Scientist: The target is nucleoid-associated protein Tph_c29000, from the Terrabacteria group.

Target sequence: MGFGNMQKMMKQVQKMQAEMARVQQELGDIHVEGSAGGGAVRVVSNCHQEIQEVKIDPAAIDPDDPSLLEDLVLTAVNEALKNARARASEELEKVTGGIKIPGLF

Starting binder sequence: SLLEASTEAIADFALEEMRKNGIDTKEDREAVKELIRRIYRIVAEEEGDPDSDEFVVPLTREELRQIGEAVAGIFISQILNHQ

Predicted structure:
């Protein structure tokens, strides 16, 4: 019981670390979306926060006012990244039983 | 209690190891402690009696350090995989 408890603690820590490593790799295959301008700009990210796709409705393009599109893209990208972090936290929290790991936010 | 003292010591070692790896730990102590408590609870449940005093054992400082470094490894690996 005594020294066996230290070994059992270490085994559980190592098991959790291995499970989190597996989930962390799988997050690259989970996709989330951000959008702006009522869908005029849509951005897809995976849960590693790697931007996969940007789709822009041509109607959102005004060559006389490029800052409008820049703002829509900025908004959509930030939303996609926020959703990626939230989804990654959800998936990793399943491993820890609801405990958020520092450094994900 | 022995359990809370052990939790604090393990957390101290885990946070120090995280800091050695460049991680700002100012807001992380409670999350680290809660993870340690959850691990204790899992081990206690596997022993079949979470109220048993046989679960709560004195650990040496070296044992507390080893557990703390392993706990830190969970946090460190997460941060490195995000970079």

Colleague: All structures and outcomes here are computed rather than measured, with each effect reflecting how a model rates the predicted interface.

Scientist: The first round is G73E+Q78P, both in the binder's third helix. What happens?

Colleague: Predicted binding is improved, and this design becomes the incumbent. Gly73 only grazes the target's Gln17, whereas Glu73 has a side chain to lay against it, and binder Ala70 gains a backbone hydrogen bond to the same glutamine. Pro78 keeps Gln78's contact with target Ile101 but loses Met20. Better engagement of Gln17 may be the reason, though neither substitution is tested alone.

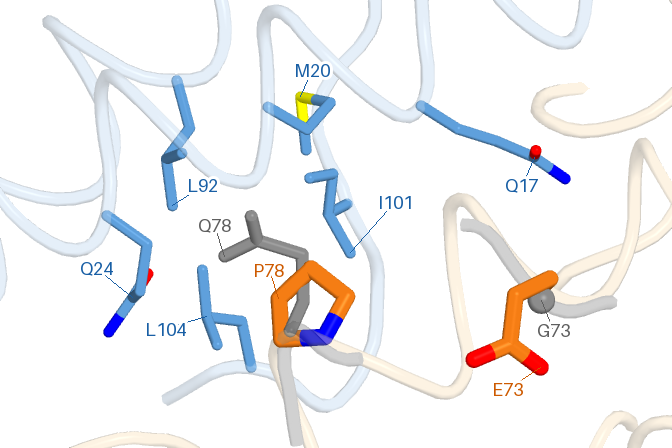
G73E+Q78P near target Gln17, Met20 and Ile101, with old side chains gray, new ones orange and target residues blue. These views use one predicted model apiece and draw its polar contacts as dashes; some don't hold up in repeat predictions, and the text doesn't count them.

Scientist: What about E34R+I39V, in the second helix?

Colleague: Computed binding stays about level, so the incumbent stands. Binder position 34 rests against target Ile99 with either charge. The smaller Val39 keeps Ile39's contacts with target Met9 and Val13 and adds Gln12, while binder Glu46 loses its hydrogen bond to Gln12. The hydrophobic packing seems largely preserved.

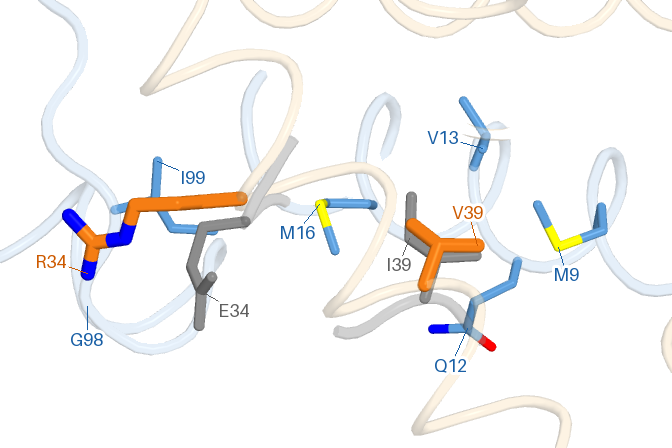
E34R+I39V with target Met9, Gln12, Val13 and Ile99.

Scientist: How does E63K+A70S fare in the third helix?

Colleague: It is predicted to bind worse and is dropped. Ala70 sits against target Met10 and Val13, but Ser70 hardly reaches them and lacks the backbone hydrogen bond to Gln17. Binder position 63 switches from target Met6 to Phe3, and hydrogen bonds to target Asn5 and Gln12 disappear elsewhere. A hydroxyl may suit the greasy patch poorly, but the lysine could also contribute.

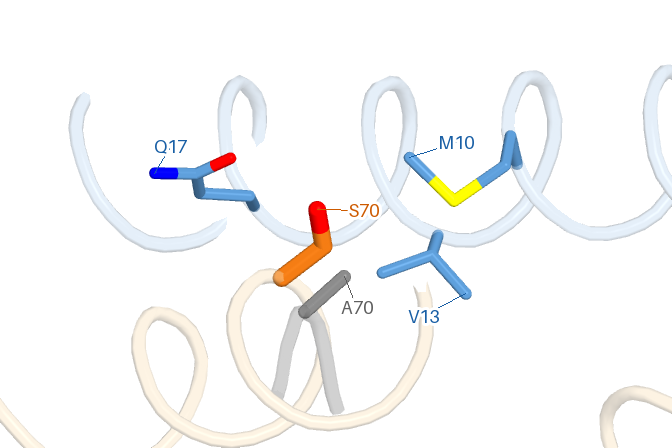
A70S beside target Met10, Val13 and Gln17.

Scientist: And D49E+H82F, one in a loop and one at the end of the third helix?

Colleague: This design is more likely to bind, by the model, and both substitutions are carried forward. His82 only brushes target Gln24, while Phe82 nestles among the target's Gln24, Leu27, Ala88, Leu104 and Phe105. Binder Pro78 also picks up target Met20. Neither Asp49 nor Glu49 makes a steady contact here, so a nonpolar ring filling a mostly hydrophobic pocket is the likelier explanation, although the pair is not separated.

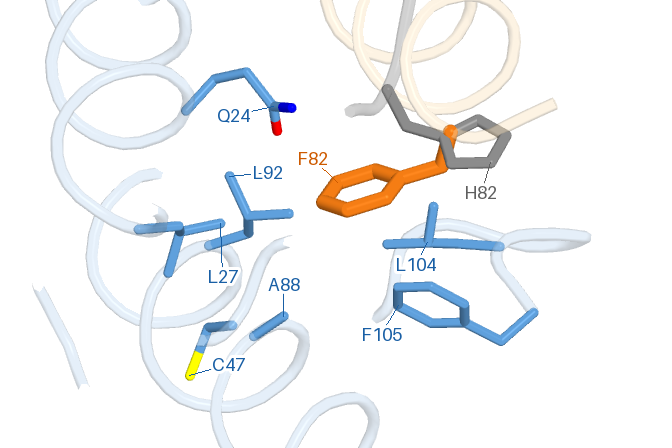
H82F among target Gln24, Leu27, Ala88, Leu104 and Phe105.

Scientist: V57S+L59A shrinks two residues in the binder's loop. What does that do?

Colleague: Predicted binding is essentially unchanged, and the incumbent stays. Ser57 replaces valine's packing against target Asn5 with a hydrogen bond, and Ala59 still touches target Met6, as leucine does. Binder Gln66 and Phe82 lose target Met6 and Leu27, respectively. These loop positions appear not to need their bulk in this design.

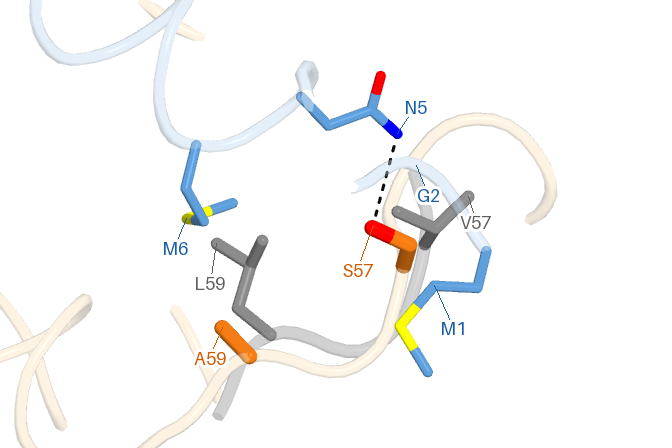
V57S+L59A near target Gly2, Asn5 and Met6.

Scientist: What comes of R38Y+E47D, in the second helix?

Colleague: Computed binding goes down, so the pair is set aside. Arg38 donates a hydrogen bond to the backbone of target Thr96. Tyr38 lies against the target's Met16, Thr96, Gly97 and Ile99 but makes no such bond, and the binder's third helix loses contacts with target Met20, Leu27 and Ile101. Asp47 preserves Glu47's salt bridge to target Lys8, which points toward the missing arginine as the cause without proving it.

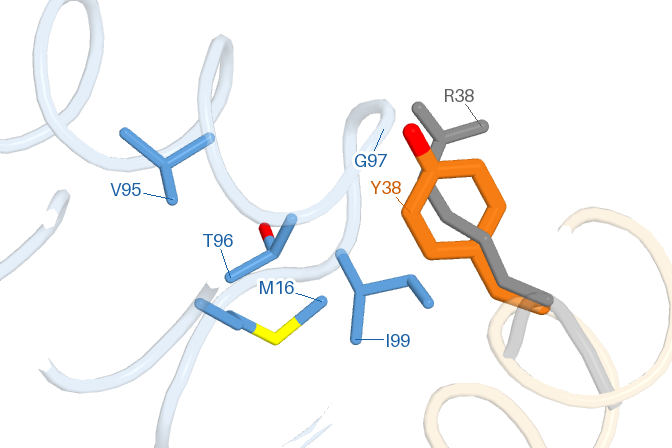
R38Y with target Met16, Thr96, Gly97 and Ile99.

Scientist: F75Y adds just a hydroxyl in the third helix. How does it compare?

Colleague: It is inferior by the score, and Phe75 stays. Both rings contact target Ile101 and Pro102. With tyrosine, binder Ala31 loses target Pro102 and binder Pro78 loses target Ile101, although new contacts form, including a hydrogen bond from binder Asp28 to the backbone of target Gly103. The hydroxyl may disturb how this nonpolar stretch of target loop settles between the binder's helices.

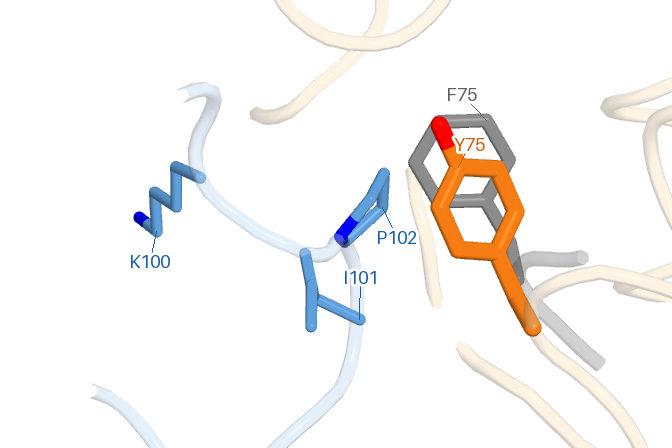
F75Y beside target Lys100, Ile101 and Pro102.

Scientist: What is the result for I39L+I74K, spanning the second and third helices?

Colleague: The design is predicted to bind far worse and is discarded. Ile74 lies against Met16, Gln17 and Met20 on the target's helix. Lys74 touches target Val13 and Gln17 but leaves both methionines, which binder Phe75 now contacts, and binder Ala70 loses its hydrogen bond to Gln17. Leu39 keeps target Met9 and Val13 and adds Gln12. A charge on a hydrophobic face is the more plausible culprit, though the leucine cannot be excluded.

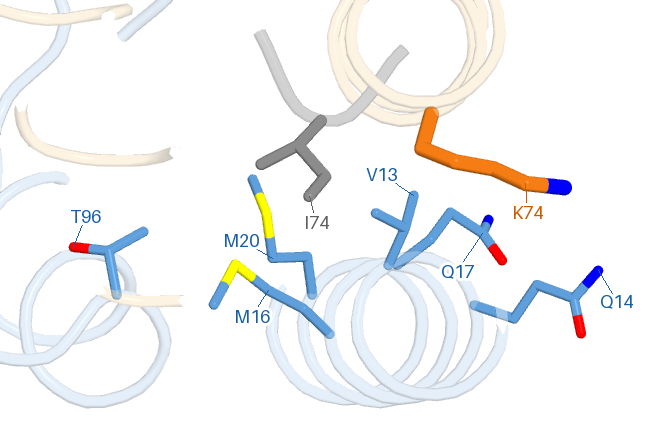
I74K with target Val13, Met16, Gln17 and Met20.

Scientist: Y40W+Q66W puts a tryptophan in each of those helices. What follows?

Colleague: The model finds it about as likely to bind as the incumbent, which is retained. Trp40 meets target Met9 just as tyrosine does, and Trp66 meets target Met6 just as glutamine does. Binder Val57 and Ala70 lose target Asn5 and Val13, respectively. The larger rings find no new partners, which may be why they add nothing.

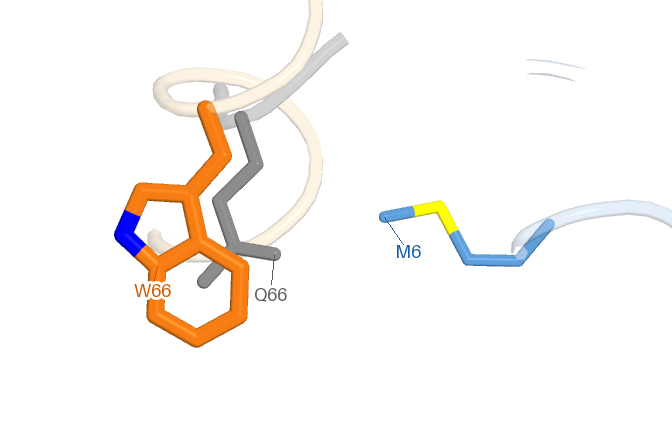
Q66W next to target Met6.

Scientist: And A31M alone, in the second helix?

Colleague: Predicted binding is reduced, so Ala31 remains. Either side chain touches target Pro102, but with methionine the binder's Pro78, Ile79 and Phe82 lose target Met20, Ile101 and Leu27, respectively. The longer side chain may act as a wedge, loosening the fit along the neighboring helix.

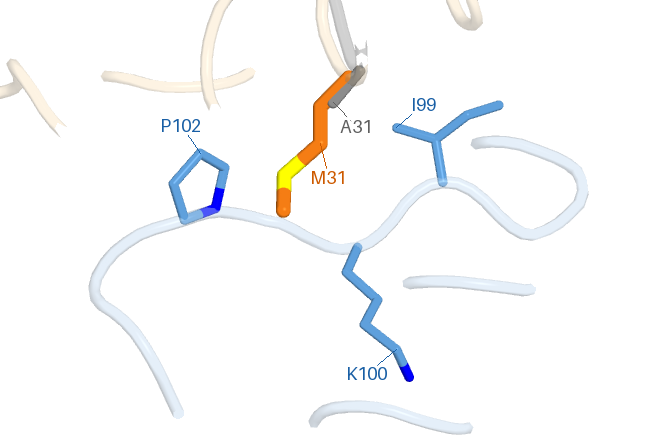
A31M near target Ile99, Lys100 and Pro102.

Scientist: P78V takes the proline out of the third helix. Does that matter?

Colleague: Computed binding hardly moves, and Pro78 is kept. Proline contacts target Met20 and Ile101, whereas valine contacts Met20, Gln24 and Leu92. Target Pro102 also trades binder Ala31 for binder Met18 and Val32. Proline's special backbone geometry therefore seems unnecessary, since another compact nonpolar residue serves about as well.

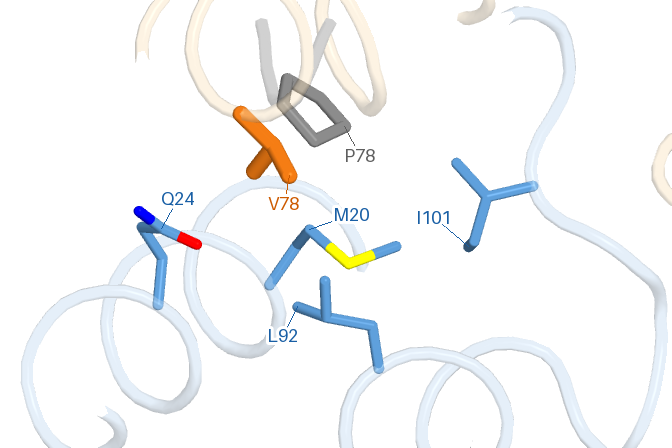
P78V among target Met20, Gln24, Leu92 and Ile101.

Scientist: How about F75W+F82N, in the same helix?

Colleague: That variant is less likely to bind, by the model, so both phenylalanines stay. Asn82 gives up Phe82's hydrophobic pocket and merely skims target Gln24 and His48. Trp75 holds target Ile101 but loses Pro102, and binder Ile74 comes away from target Met16 and Gln17. Either substitution could be responsible, as each removes nonpolar packing.

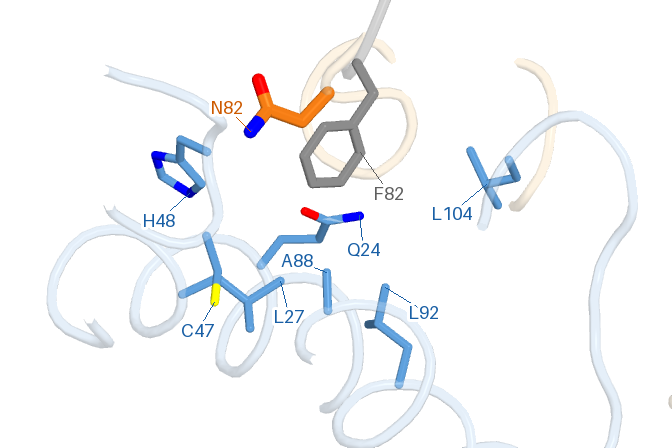
F82N with target Gln24, Leu27, His48, Ala88 and Leu104.

Scientist: What does the round with A70L+N81L show, again in the third helix?

Colleague: It is roughly equal by the score and is not adopted. Leu70 retains alanine's contacts with target Met10 and Val13 and its backbone hydrogen bond to Gln17, and now leans on that glutamine too. Leu81 touches target Gln24 as asparagine does, while binder Phe82 exchanges target Gln24 for His48. Position 70 apparently has room for a larger nonpolar group, with no evident benefit.

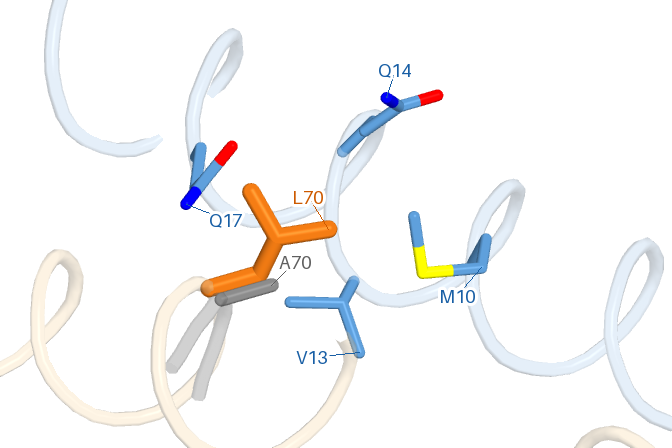
A70L beside target Met10, Val13 and Gln17.

Scientist: Y40R+E63K brings positive charge to the second and third helices. With what effect?

Colleague: Predicted binding is about the same, leaving the incumbent in place. Arg40 takes over tyrosine's contact with target Met9, presumably through its aliphatic stem. Lys63 loses glutamate's contact with target Met6 and has no steady partner. Because E63K is tolerated here, A70S looks the likelier cause of the drop with E63K+A70S, though the backgrounds differ.

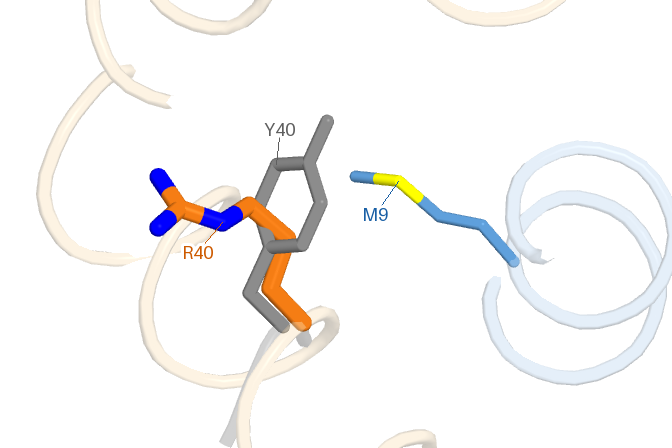
Y40R next to target Met9.

Scientist: What happens with E34W, in the second helix?

Colleague: Computed binding goes down sharply, and Glu34 is retained. Tryptophan touches target Ile99 just as glutamate does, and the only contact lost is between binder Arg38 and that isoleucine. The contacts do not explain so large a fall. Arginine is tolerated here in E34R+I39V, so losing the negative charge is unlikely to be the whole reason.

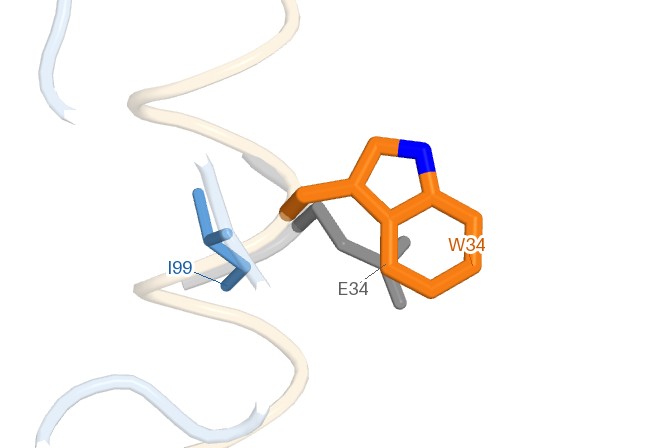
E34W next to target Ile99.

Scientist: And D51Y, in the loop between the second and third helices?

Colleague: It is predicted to bind better and becomes the incumbent. Asp51 has no steady partner, but Tyr51 packs against target Phe3, which also gains contacts with binder Tyr40 and Ala44. The binder gives up Glu47's salt bridge to target Lys8, Phe55's backbone hydrogen bond to target Asn5 and Arg38's contact with target Ile99. The tyrosine seems to complete an aromatic cradle for the target's N-terminal segment, outweighing those losses.

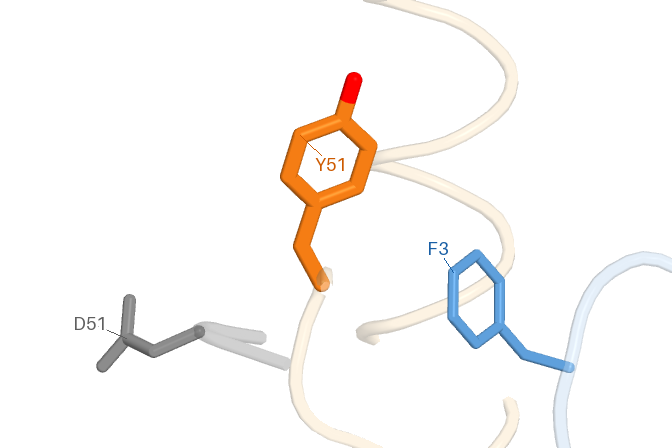
D51Y beside target Phe3, with the old binder laid onto the new pose.

Scientist: Which design is best overall?

Colleague: The one carrying D49E+D51Y+G73E+Q78P+H82F. It is predicted to bind far better than the start, and its interface is modelled with confidence.

Final binder sequence: SLLEASTEAIADFALEEMRKNGIDTKEDREAVKELIRRIYRIVAEEEGEPYSDEFVVPLTREELRQIGEAVAEIFISPILNFQ

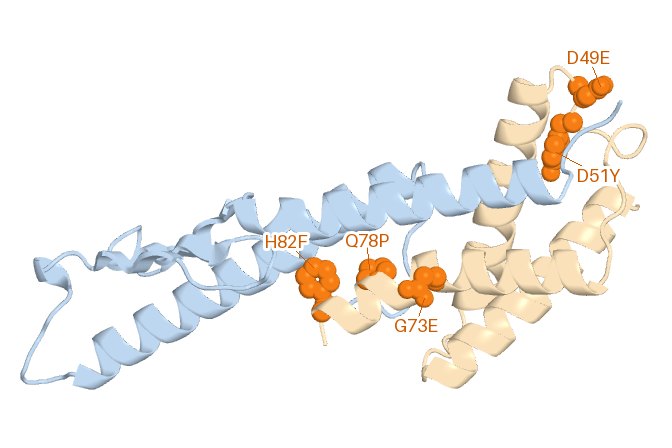
The whole final complex, with the target pale blue, the binder pale orange and side chains that differ from the start as orange spheres.

Scientist: So what does this target want from a binder?

Colleague: The predictions favor a hydrophobic face with an aromatic residue at each end. In the middle, binder Leu35, Ile39, Ile67, Ala70 and Ile74 cover the target's methionine-rich helix, while binder Ala31 and Phe75 meet the target loop at Ile101 and Pro102. At one end, binder Phe82 fills the pocket around target Leu27, Ala88, Leu104 and Phe105. At the other, binder Tyr51 helps enclose target Phe3, whose backbone forms hydrogen bonds with those of binder Phe55 and Val57. Among polar residues, the favored design keeps binder Arg38 bonded to the backbone of target Thr96, binder Glu46 bonded to target Gln12, and binder Glu73 against target Gln17.

Binder positions 40, 57, 59, 63, 66 and 81 appear tolerant, and position 78 accepts proline or valine. The predictions favor keeping position 31 small, positions 70 and 74 nonpolar, and phenylalanine at 75 and 82. Tryptophan at 34, methionine at 31 and tyrosine at 75 each lower computed binding alone. Lysine at 74, serine at 70, tyrosine at 38, tryptophan at 75 and asparagine at 82 also look worth avoiding, though that evidence comes from paired substitutions.